The target is a bacterial ferritin-like diiron domain-containing protein: MSRAELIEHLNKALSLELAGVIQYMQHSFLVTGVDREVFKDFFRENSKEARKHAEELGDKIVALGGIPTVEPAVIRQSIDLKEMLRQDLELEREAMAAYMSAWSACDEHDLPQKFWLEGRIAEEQIHIEELEKLTSERTAKAGTERIVLRQMS

The starting design is a 76-residue minibinder: NEEEEEEKLEAAIENTAAQVEKLAEEIEEQGGEPTDAQEDRIDYLKFVVRLLLKKAKNPDMRRRLRELMAKLEKLQ

Predicted complex (target, then binder):
């Protein structure tokens, strides 16, 4: 229904992508030792991807008649690799929620935006799954949800 | 410099290889079937090997990384 509601959710996603630009870049600076040789470029590539998505979001918001936000969401930092990855997973989950909310706010006049959002949601899911493997959080949450669904059947 | 970068990459590969070997030994000692936690560890190490493969240009390093990937896949 609401064009304003769609714009609001897209701006939430933009704020999270802007936070990702900075948060991933900061993690690439702070990772040290042998972990740096493994993860520095991973973090920098994720910062680049966040910038690409922020640009796309900003353009879509303007096309819809909105004004893109200049305020990033909360930016987390750590000097511990496992905590860095947990913070990045949290950020990606927040972004997924914002993209899903934007998708839900689309109506029949927003079909191109809806298709674009579906692509972004698929990409976000891949990132979330990768970070879940790196942090070992996937198993506990997925197992609980699967058990509940099986019992309800 | 390039020599320092190569030495750091070598150290990262050596560290990863040591972790793979230790994990393989732990799985074998318990009967050859990984626990859920060990499956997560295998998945983590496979991801690390993939990141190192993006970085490594030296054919010998790439061969060693592919061997580590194959070893990890056999543990699953």
């Amino acid at each position: 229904m609401s064009r304003a509601e769609l714009i609001e959710h897209l701006n939430k996603a933009l704020s999270l992508e802007l936070a990702g630009v900075i948060q991933y870049m900061q993690h690439s600076f702070l990772v040290t030792g042998v972990d740096r040789e493994v993860f520095k470029d991973f973090f920098r590539e994720n910062s680049k991807e966040a910038r690409k998505h922020a640009e796309e979001l900003g353009d879509k918001i303007v096309a819809l008649g909105g004004i893109p936000t200049v305020e990033p969401a909360v930016i987390r930092q750590s000097i511990d690799l496992k905590e860095m990855l947990r913070q990045d997973l949290e950020l990606e989950r927040e972004a997924m929620a914002a993209y899903m909310s934007a998708w839900s706010a689309c109506d029949e006049h927003d079909l191109p935006q809806k298709f674009w959002l579906e692509g972004r949601i698929a990409e976000e899911q891949i990132h979330i799954e990768e970070l879940e493997k790196l942090t070992s959080e996937r198993t506990a949450k997925a197992g609980t949800e699967r058990i509940v669904l099986r019992q309800m059947s | 410099n390039e020599e320092e970068e190569e030495e750091k990459l070598e150290a990262a590969i050596e560290n990863t290889a040591a972790q793979v070997e230790k994990l393989a030994e732990e799985i074998e000692e318990q009967g050859g079937e990984p626990t859920d936690a060990q499956e997560d560890r295998i998945d983590y190490l496979k991801f690390v090997v993939r990141l190192l493969l993006k970085k490594a240009k030296n054919p010998d390093m790439r061969r060693r990384l592919r061997e580590l990937m194959a070893k990890l896949e056999k543990l699953q």

The target presents a hydrophobic patch of Val38, Phe39, Phe42 and Leu134, with charged residues around it. The binder's second helix covers the patch with Tyr44, Phe47, Val48, Leu51 and Leu52, while its Asp40 and Asp43 form salt bridges with target Arg138. All structures and outcomes here are computational predictions, not measurements. Each variant is made from the best design so far, the incumbent.

The first variant changes aspartate 43 to threonine and valine 48 to glutamate. Asp43 meets target Lys133 and Arg138, and Val48 rests on target Val38 and Phe39. Against the incumbent, the pair likely loses heavily on binding. No reliable complex emerges. Either removing a salt bridge or pushing a charge against the patch could be responsible.

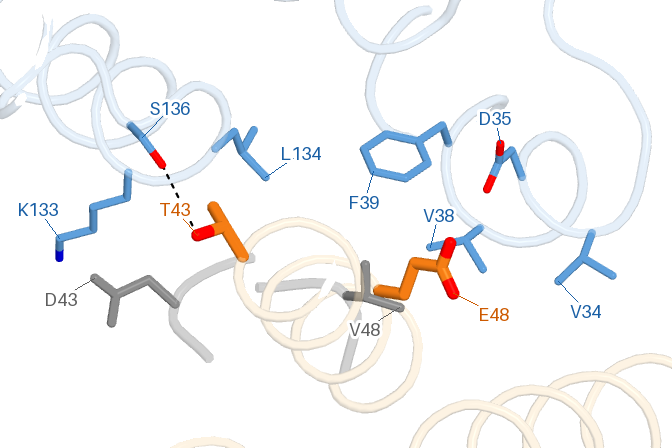
Valine 48 to glutamate and aspartate 43 to threonine, with old side chains gray, new ones orange, and target residues, including Val38, Phe39 and Lys133, blue. Only one of the repeated predictions is pictured each time, with dashes for its possible hydrogen bonds; the text counts only contacts that most of the models share.

Next come aspartate 40 to tyrosine and phenylalanine 47 to lysine. Asp40 contacts target Ser136 and Arg138, while Phe47 lies against target Phe42, Glu130 and Leu134. Introducing both sharply lowers predicted affinity. The binder cannot be placed with confidence, plausibly because a charge pair and aromatic packing disappear together.

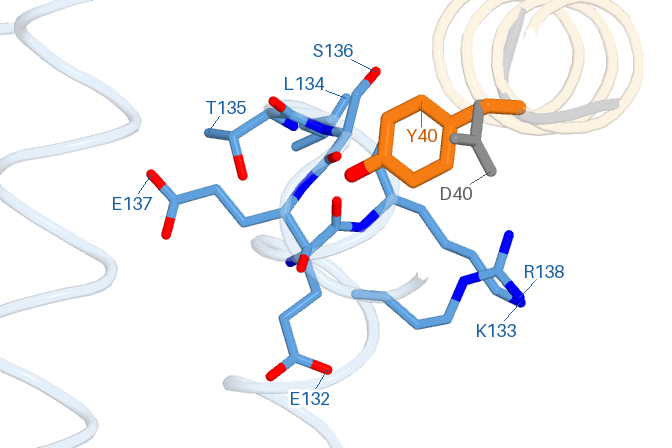
Aspartate 40 to tyrosine, overlaid on the earlier pose near target Ser136 and Arg138.

Leucine 51 to phenylalanine and leucine 52 to methionine alter residues that share target Val38, with Leu51 also reaching target Phe39 and Phe42. Predicted affinity stays about the same, and the incumbent remains. In a shifted pose, Phe51 trades target Phe39 for Asp41 and Glu45, and Met52 keeps target Val38. These positions seem to tolerate other hydrophobic side chains.

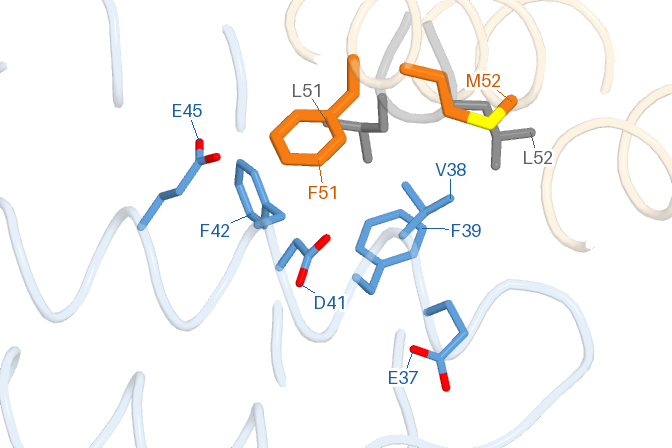
Leucine 51 to phenylalanine and leucine 52 to methionine, with target Val38, Phe39 and Phe42.

Glutamine 38 to aspartate changes a binder residue with no stable partner, while aspartate 43 to alanine changes one paired with target Arg138. The resulting complex is likely looser. Ala43 only grazes target Lys133, and the missing salt bridge is the probable cost.

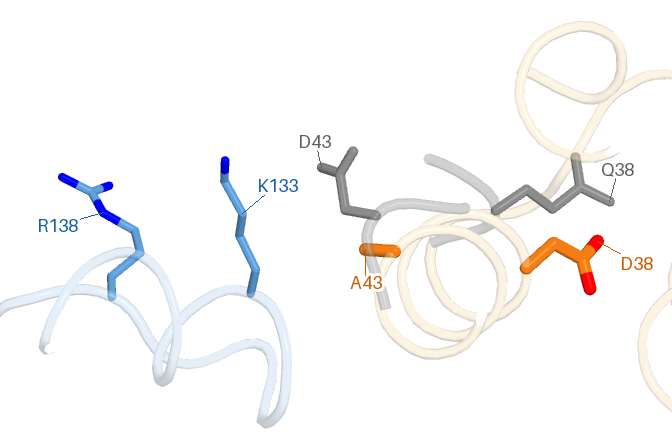
Aspartate 43 to alanine and glutamine 38 to aspartate, with target Lys133 and Arg138.

Alanine 12 to phenylalanine comes with lysine 55 to asparagine. Ala12, on the first helix, skims target Val34, Glu37 and Val38, and Lys55 bonds to both the side chain and backbone of that glutamate. The pair appears highly detrimental to predicted binding. There is no dependable pose to inspect, but crowding by the new ring and loss of the charge pair are both candidates.

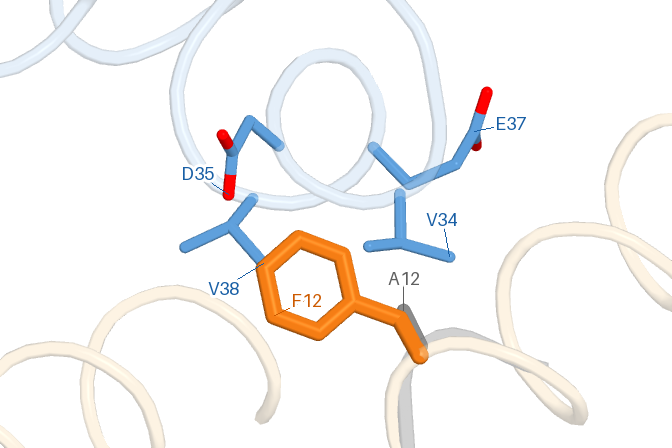
Alanine 12 to phenylalanine, overlaid on the earlier pose near target Val34, Glu37 and Val38.

Glutamate 6 to alanine, aspartate 36 to asparagine and glutamate 39 to leucine replace acids on the first two helices, none in sustained contact with the target. This variant likely wins on binding and becomes the incumbent. Asn36 merely brushes target Thr139, so contacts do not explain the gain. Less negative charge may suit a site rich in acids.

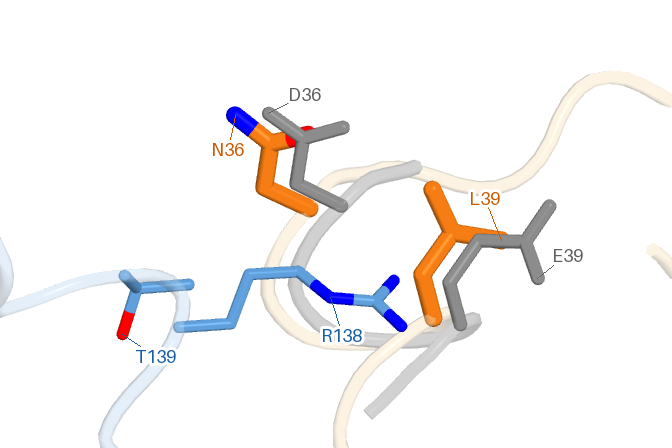
Aspartate 36 to asparagine and glutamate 39 to leucine, with target Arg138 and Thr139.

Glutamine 19 to arginine, on the first helix, and lysine 46 to glutamine, on the second, also replace residues without regular partners. Introducing them raises predicted affinity, and both are carried forward. Arg19 forms a salt bridge with target Asp35, and the binder shifts so that its Tyr44 hydrogen-bonds to the same acid. Gln46 stays free, making the arginine the likelier contributor.

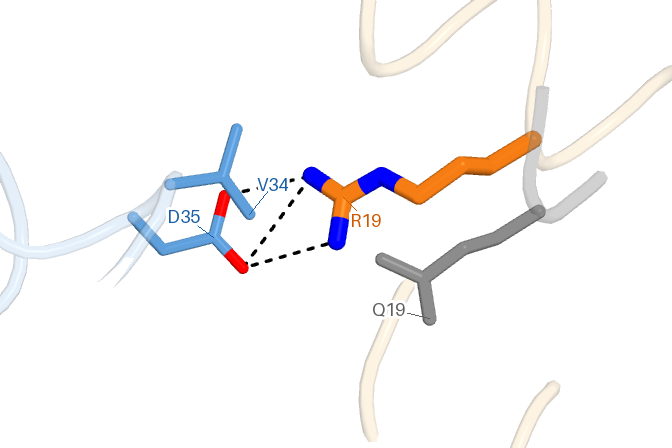
Glutamine 19 to arginine, with target Val34 and Asp35.

Leucine 39 to aspartate is paired with phenylalanine 47 to histidine. Leu39 now lies against target Arg146, and Phe47 against target Phe39, Phe42, Glu130 and Leu134. Predicted affinity goes down steeply. His47 hydrogen-bonds to target Glu130 but leaves both phenylalanines, and the repositioned binder loses its bonds to target Asp35. A polar contact seems a poor exchange for aromatic packing, though Asp39 may share the blame.

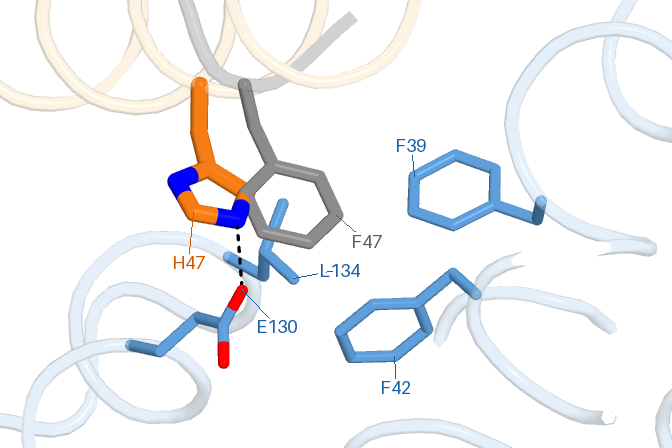
Phenylalanine 47 to histidine, with target Phe39, Phe42, Glu130 and Leu134.

Arginine 19 to valine, tyrosine 44 to leucine and valine 48 to arginine all alter partners of target Asp35, with Tyr44 also touching target Phe39 and Leu81. The complex is likely much looser. The pose moves and Arg48 takes over the salt bridge, but Val19 disengages and Leu44 makes only glancing contacts. Relocating the charge apparently cannot make up for the other losses, including the tyrosine's ring and hydroxyl.

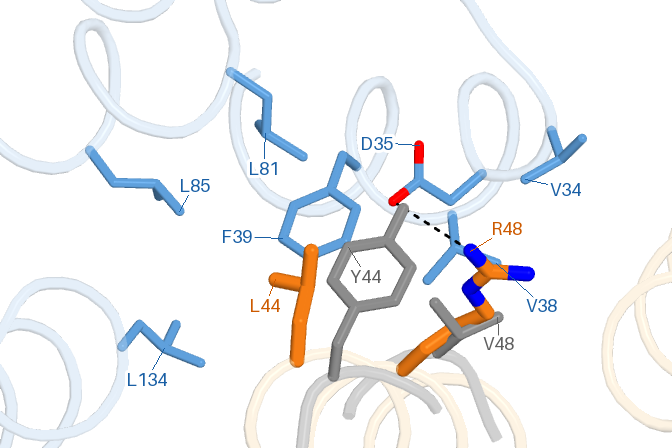
Tyrosine 44 to leucine and valine 48 to arginine, with target Asp35, Val38 and Phe39.

Another variant combines asparagine 36 to aspartate, aspartate 40 to lysine and valine 48 to isoleucine. In the incumbent, Asn36 has no firm contact, Asp40 hydrogen-bonds to target Ser136, and Val48 touches target Asp35. The combination appears detrimental to predicted binding. As the pose shifts, Ile48 adds target Phe39, but Lys40 loses the hydrogen bond. A positive charge may also be unwelcome near target Arg138.

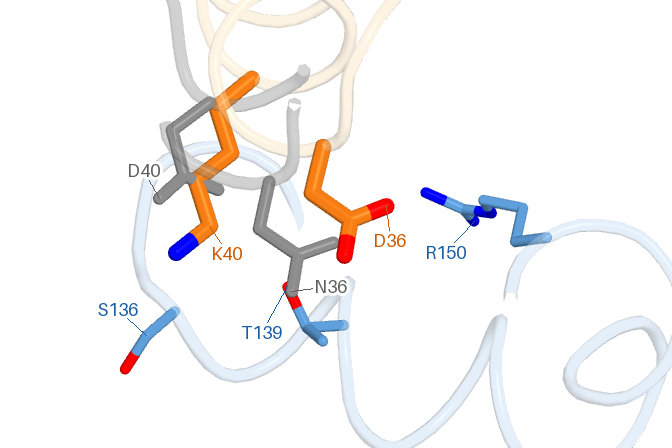
Aspartate 40 to lysine and asparagine 36 to aspartate, with target Ser136, Thr139 and Arg150.

Arginine 50 to lysine and lysine 74 to alanine affect the second and third helices, where neither residue consistently meets the target. The pair likely wins on binding and is kept. Lys50 forms a salt bridge with target Glu130, and binder Asn36 and Asp40 settle against target Arg138. Lysine's shorter reach may fit better here, although a contribution from the unengaged Ala74 cannot be excluded.

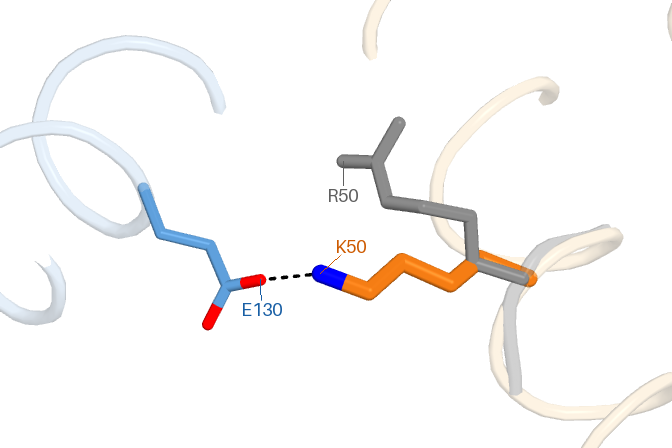
Arginine 50 to lysine, with target Glu130.

Lysine 8 to alanine accompanies aspartate 40 to leucine. Lys8 only brushes target Glu37, whereas Asp40 is salt-bridged to target Arg138. Introducing the pair greatly lowers predicted affinity, leaving no trustworthy pose. Leucine resembles aspartate in shape but cannot pair with arginine, which may account for part of the loss.

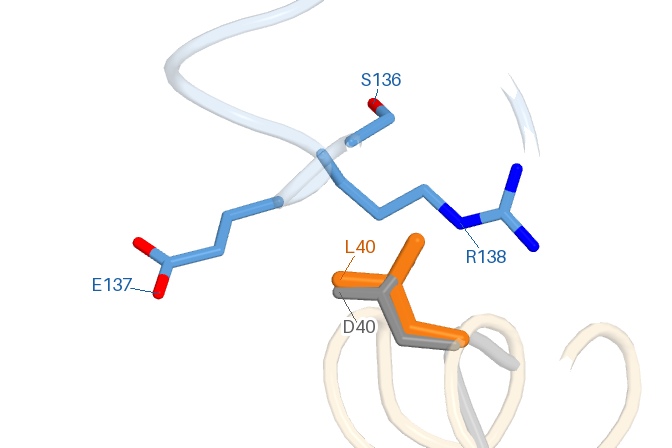
Aspartate 40 to leucine, overlaid on the earlier pose near target Ser136, Glu137 and Arg138.

Glutamate 3 to alanine alters a residue outside the interface, and arginine 19 to glutamine reverts a partner of target Asp35. Predicted affinity goes down. Gln19 finds no partner, and binder residues 36, 39 and 40 stop resting against target Arg138 as the pose changes. This supports the idea that the Arg19 salt bridge helps orient the whole binder.

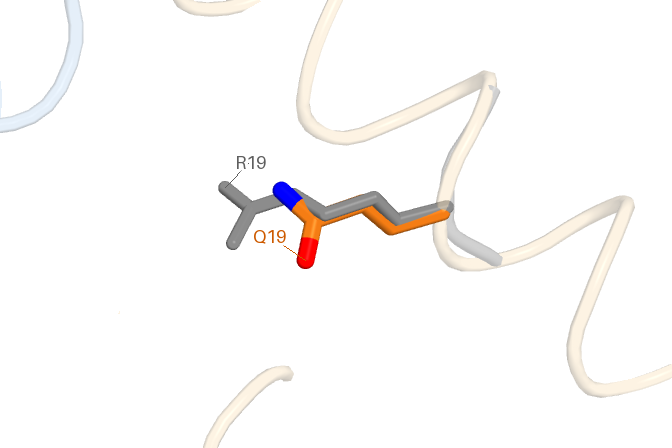
Arginine 19 to glutamine, with the old binder overlaid on the new pose.

Lysine 8 to tyrosine and leucine 39 to glutamate replace residues that respectively graze target Glu37 and lean on target Arg138. The complex is likely far looser. Tyr8 lies against target Glu37, but Glu39 scarcely reaches the arginine, and the shifted binder loses its salt bridge to target Asp35. An acid placed near a base need not pair with it, though either substitution could cause this loss.

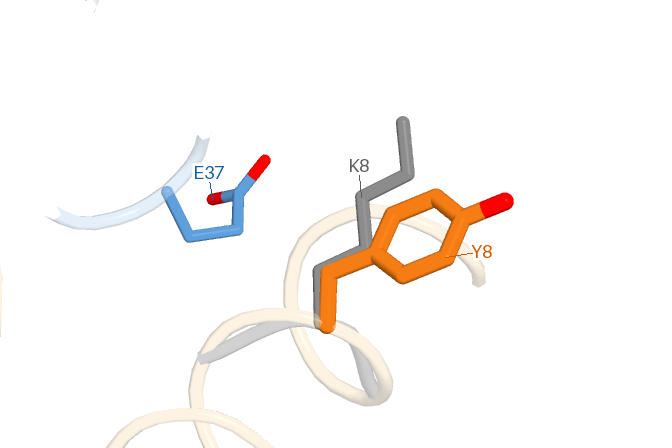
Lysine 8 to tyrosine near target Glu37, with the old binder overlaid on the new pose.

Leucine 51 to lysine and leucine 52 to phenylalanine return to the patch, where both leucines touch target Val38 and Leu51 also meets target Phe39 and Phe42. The pair appears detrimental to predicted binding. Both new residues contact only target Val38. Since phenylalanine is tolerated at binder position 51, the likely problem is a charge beside the target's aromatic rings.

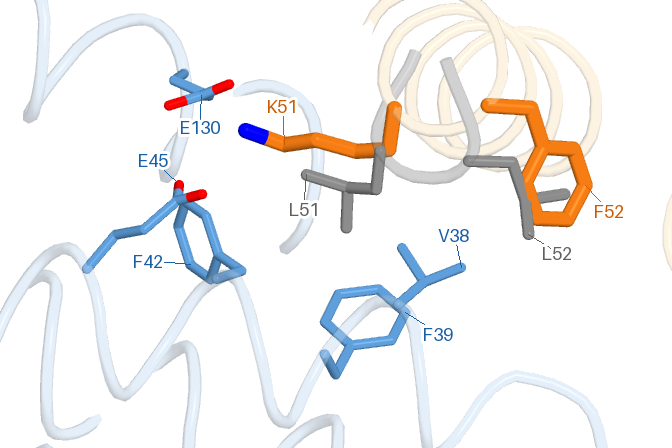
Leucine 51 to lysine and leucine 52 to phenylalanine, with target Val38, Phe39 and Phe42.

Asparagine 1 to serine changes the binder's free tip, and aspartate 40 to asparagine neutralizes a partner of target Arg138. Against the incumbent, this likely loses on binding. Asn40 rests on target Ser136 instead, and binder Arg19 and Tyr44 release target Asp35. Because asparagine is close to aspartate in size, the charge itself probably matters.

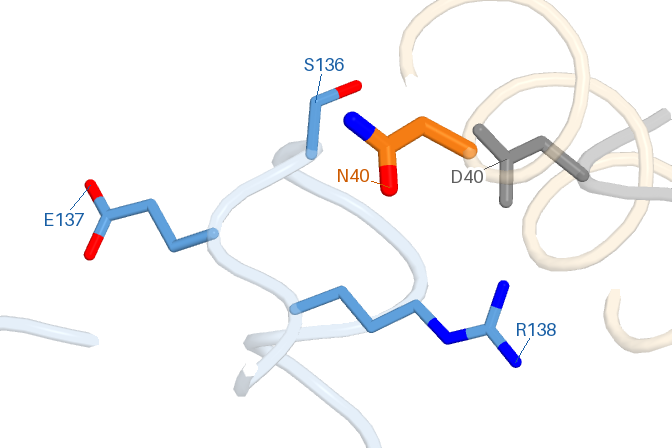
Aspartate 40 to asparagine, with target Ser136, Glu137 and Arg138.

Lysine 22 to aspartate and glutamine 30 to asparagine alter first-helix residues with no lasting target contact. Introducing them keeps predicted affinity about level, so the incumbent stands. Neither new residue engages the target, which probably explains the tie.

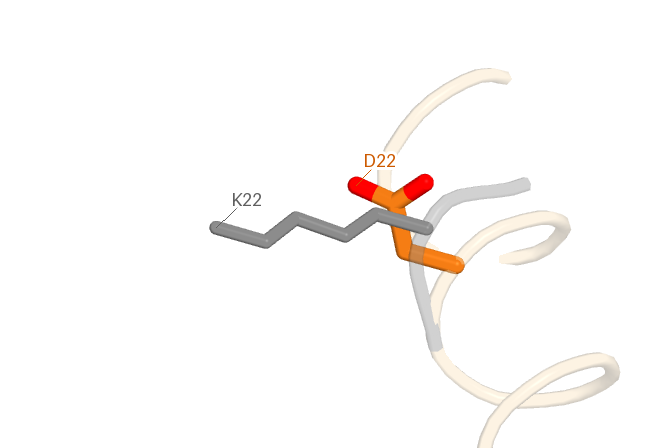
Lysine 22 to aspartate, with no target residue near enough to show.

The best design overall has this sequence: NEEEEAEKLEAAIENTAARVEKLAEEIEEQGGEPTNAQLDRIDYLQFVVKLLLKKAKNPDMRRRLRELMAKLEALQ

It carries Ala6, Arg19, Asn36, Leu39, Gln46, Lys50 and Ala74. Its interface is confidently modelled, and it is predicted to bind far better than the starting design.

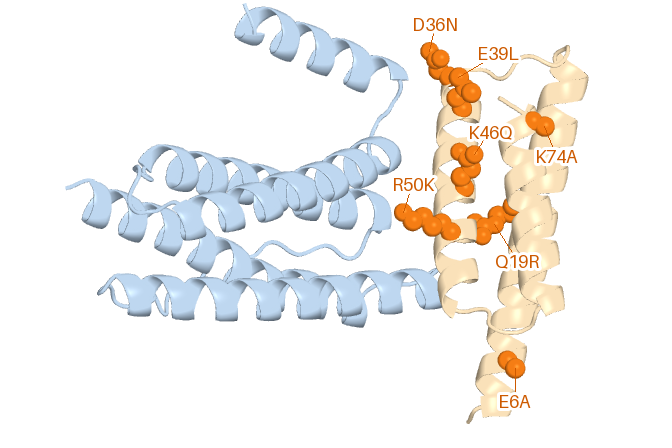
The final complex, with the target pale blue, the binder pale orange, and side chains that differ from the start as orange spheres.

The predictions favor a helix with a hydrophobic center and matched charges around it. At the center, binder Phe47 and Leu51 cover target Phe39 and Phe42, and Leu52 covers target Val38. Positions 51 and 52 accept some other nonpolar residues, while valine remains the best-supported choice at 48. Around the edge, the favored pairings are binder Arg19 and Tyr44 with target Asp35, Lys50 with target Glu130, Lys55 with target Asp41, and both Asp40 and Asp43 with target Arg138, flanked by the binder's neutral Asn36 and Leu39.

The predictions disfavor removing either of those aspartates, putting acids at binder position 39, or placing polar or charged side chains at 47, 48 or 51. Because every variant combines substitutions, these preferences are inferences, firmest where several variants agree, as they do for aspartate at position 40.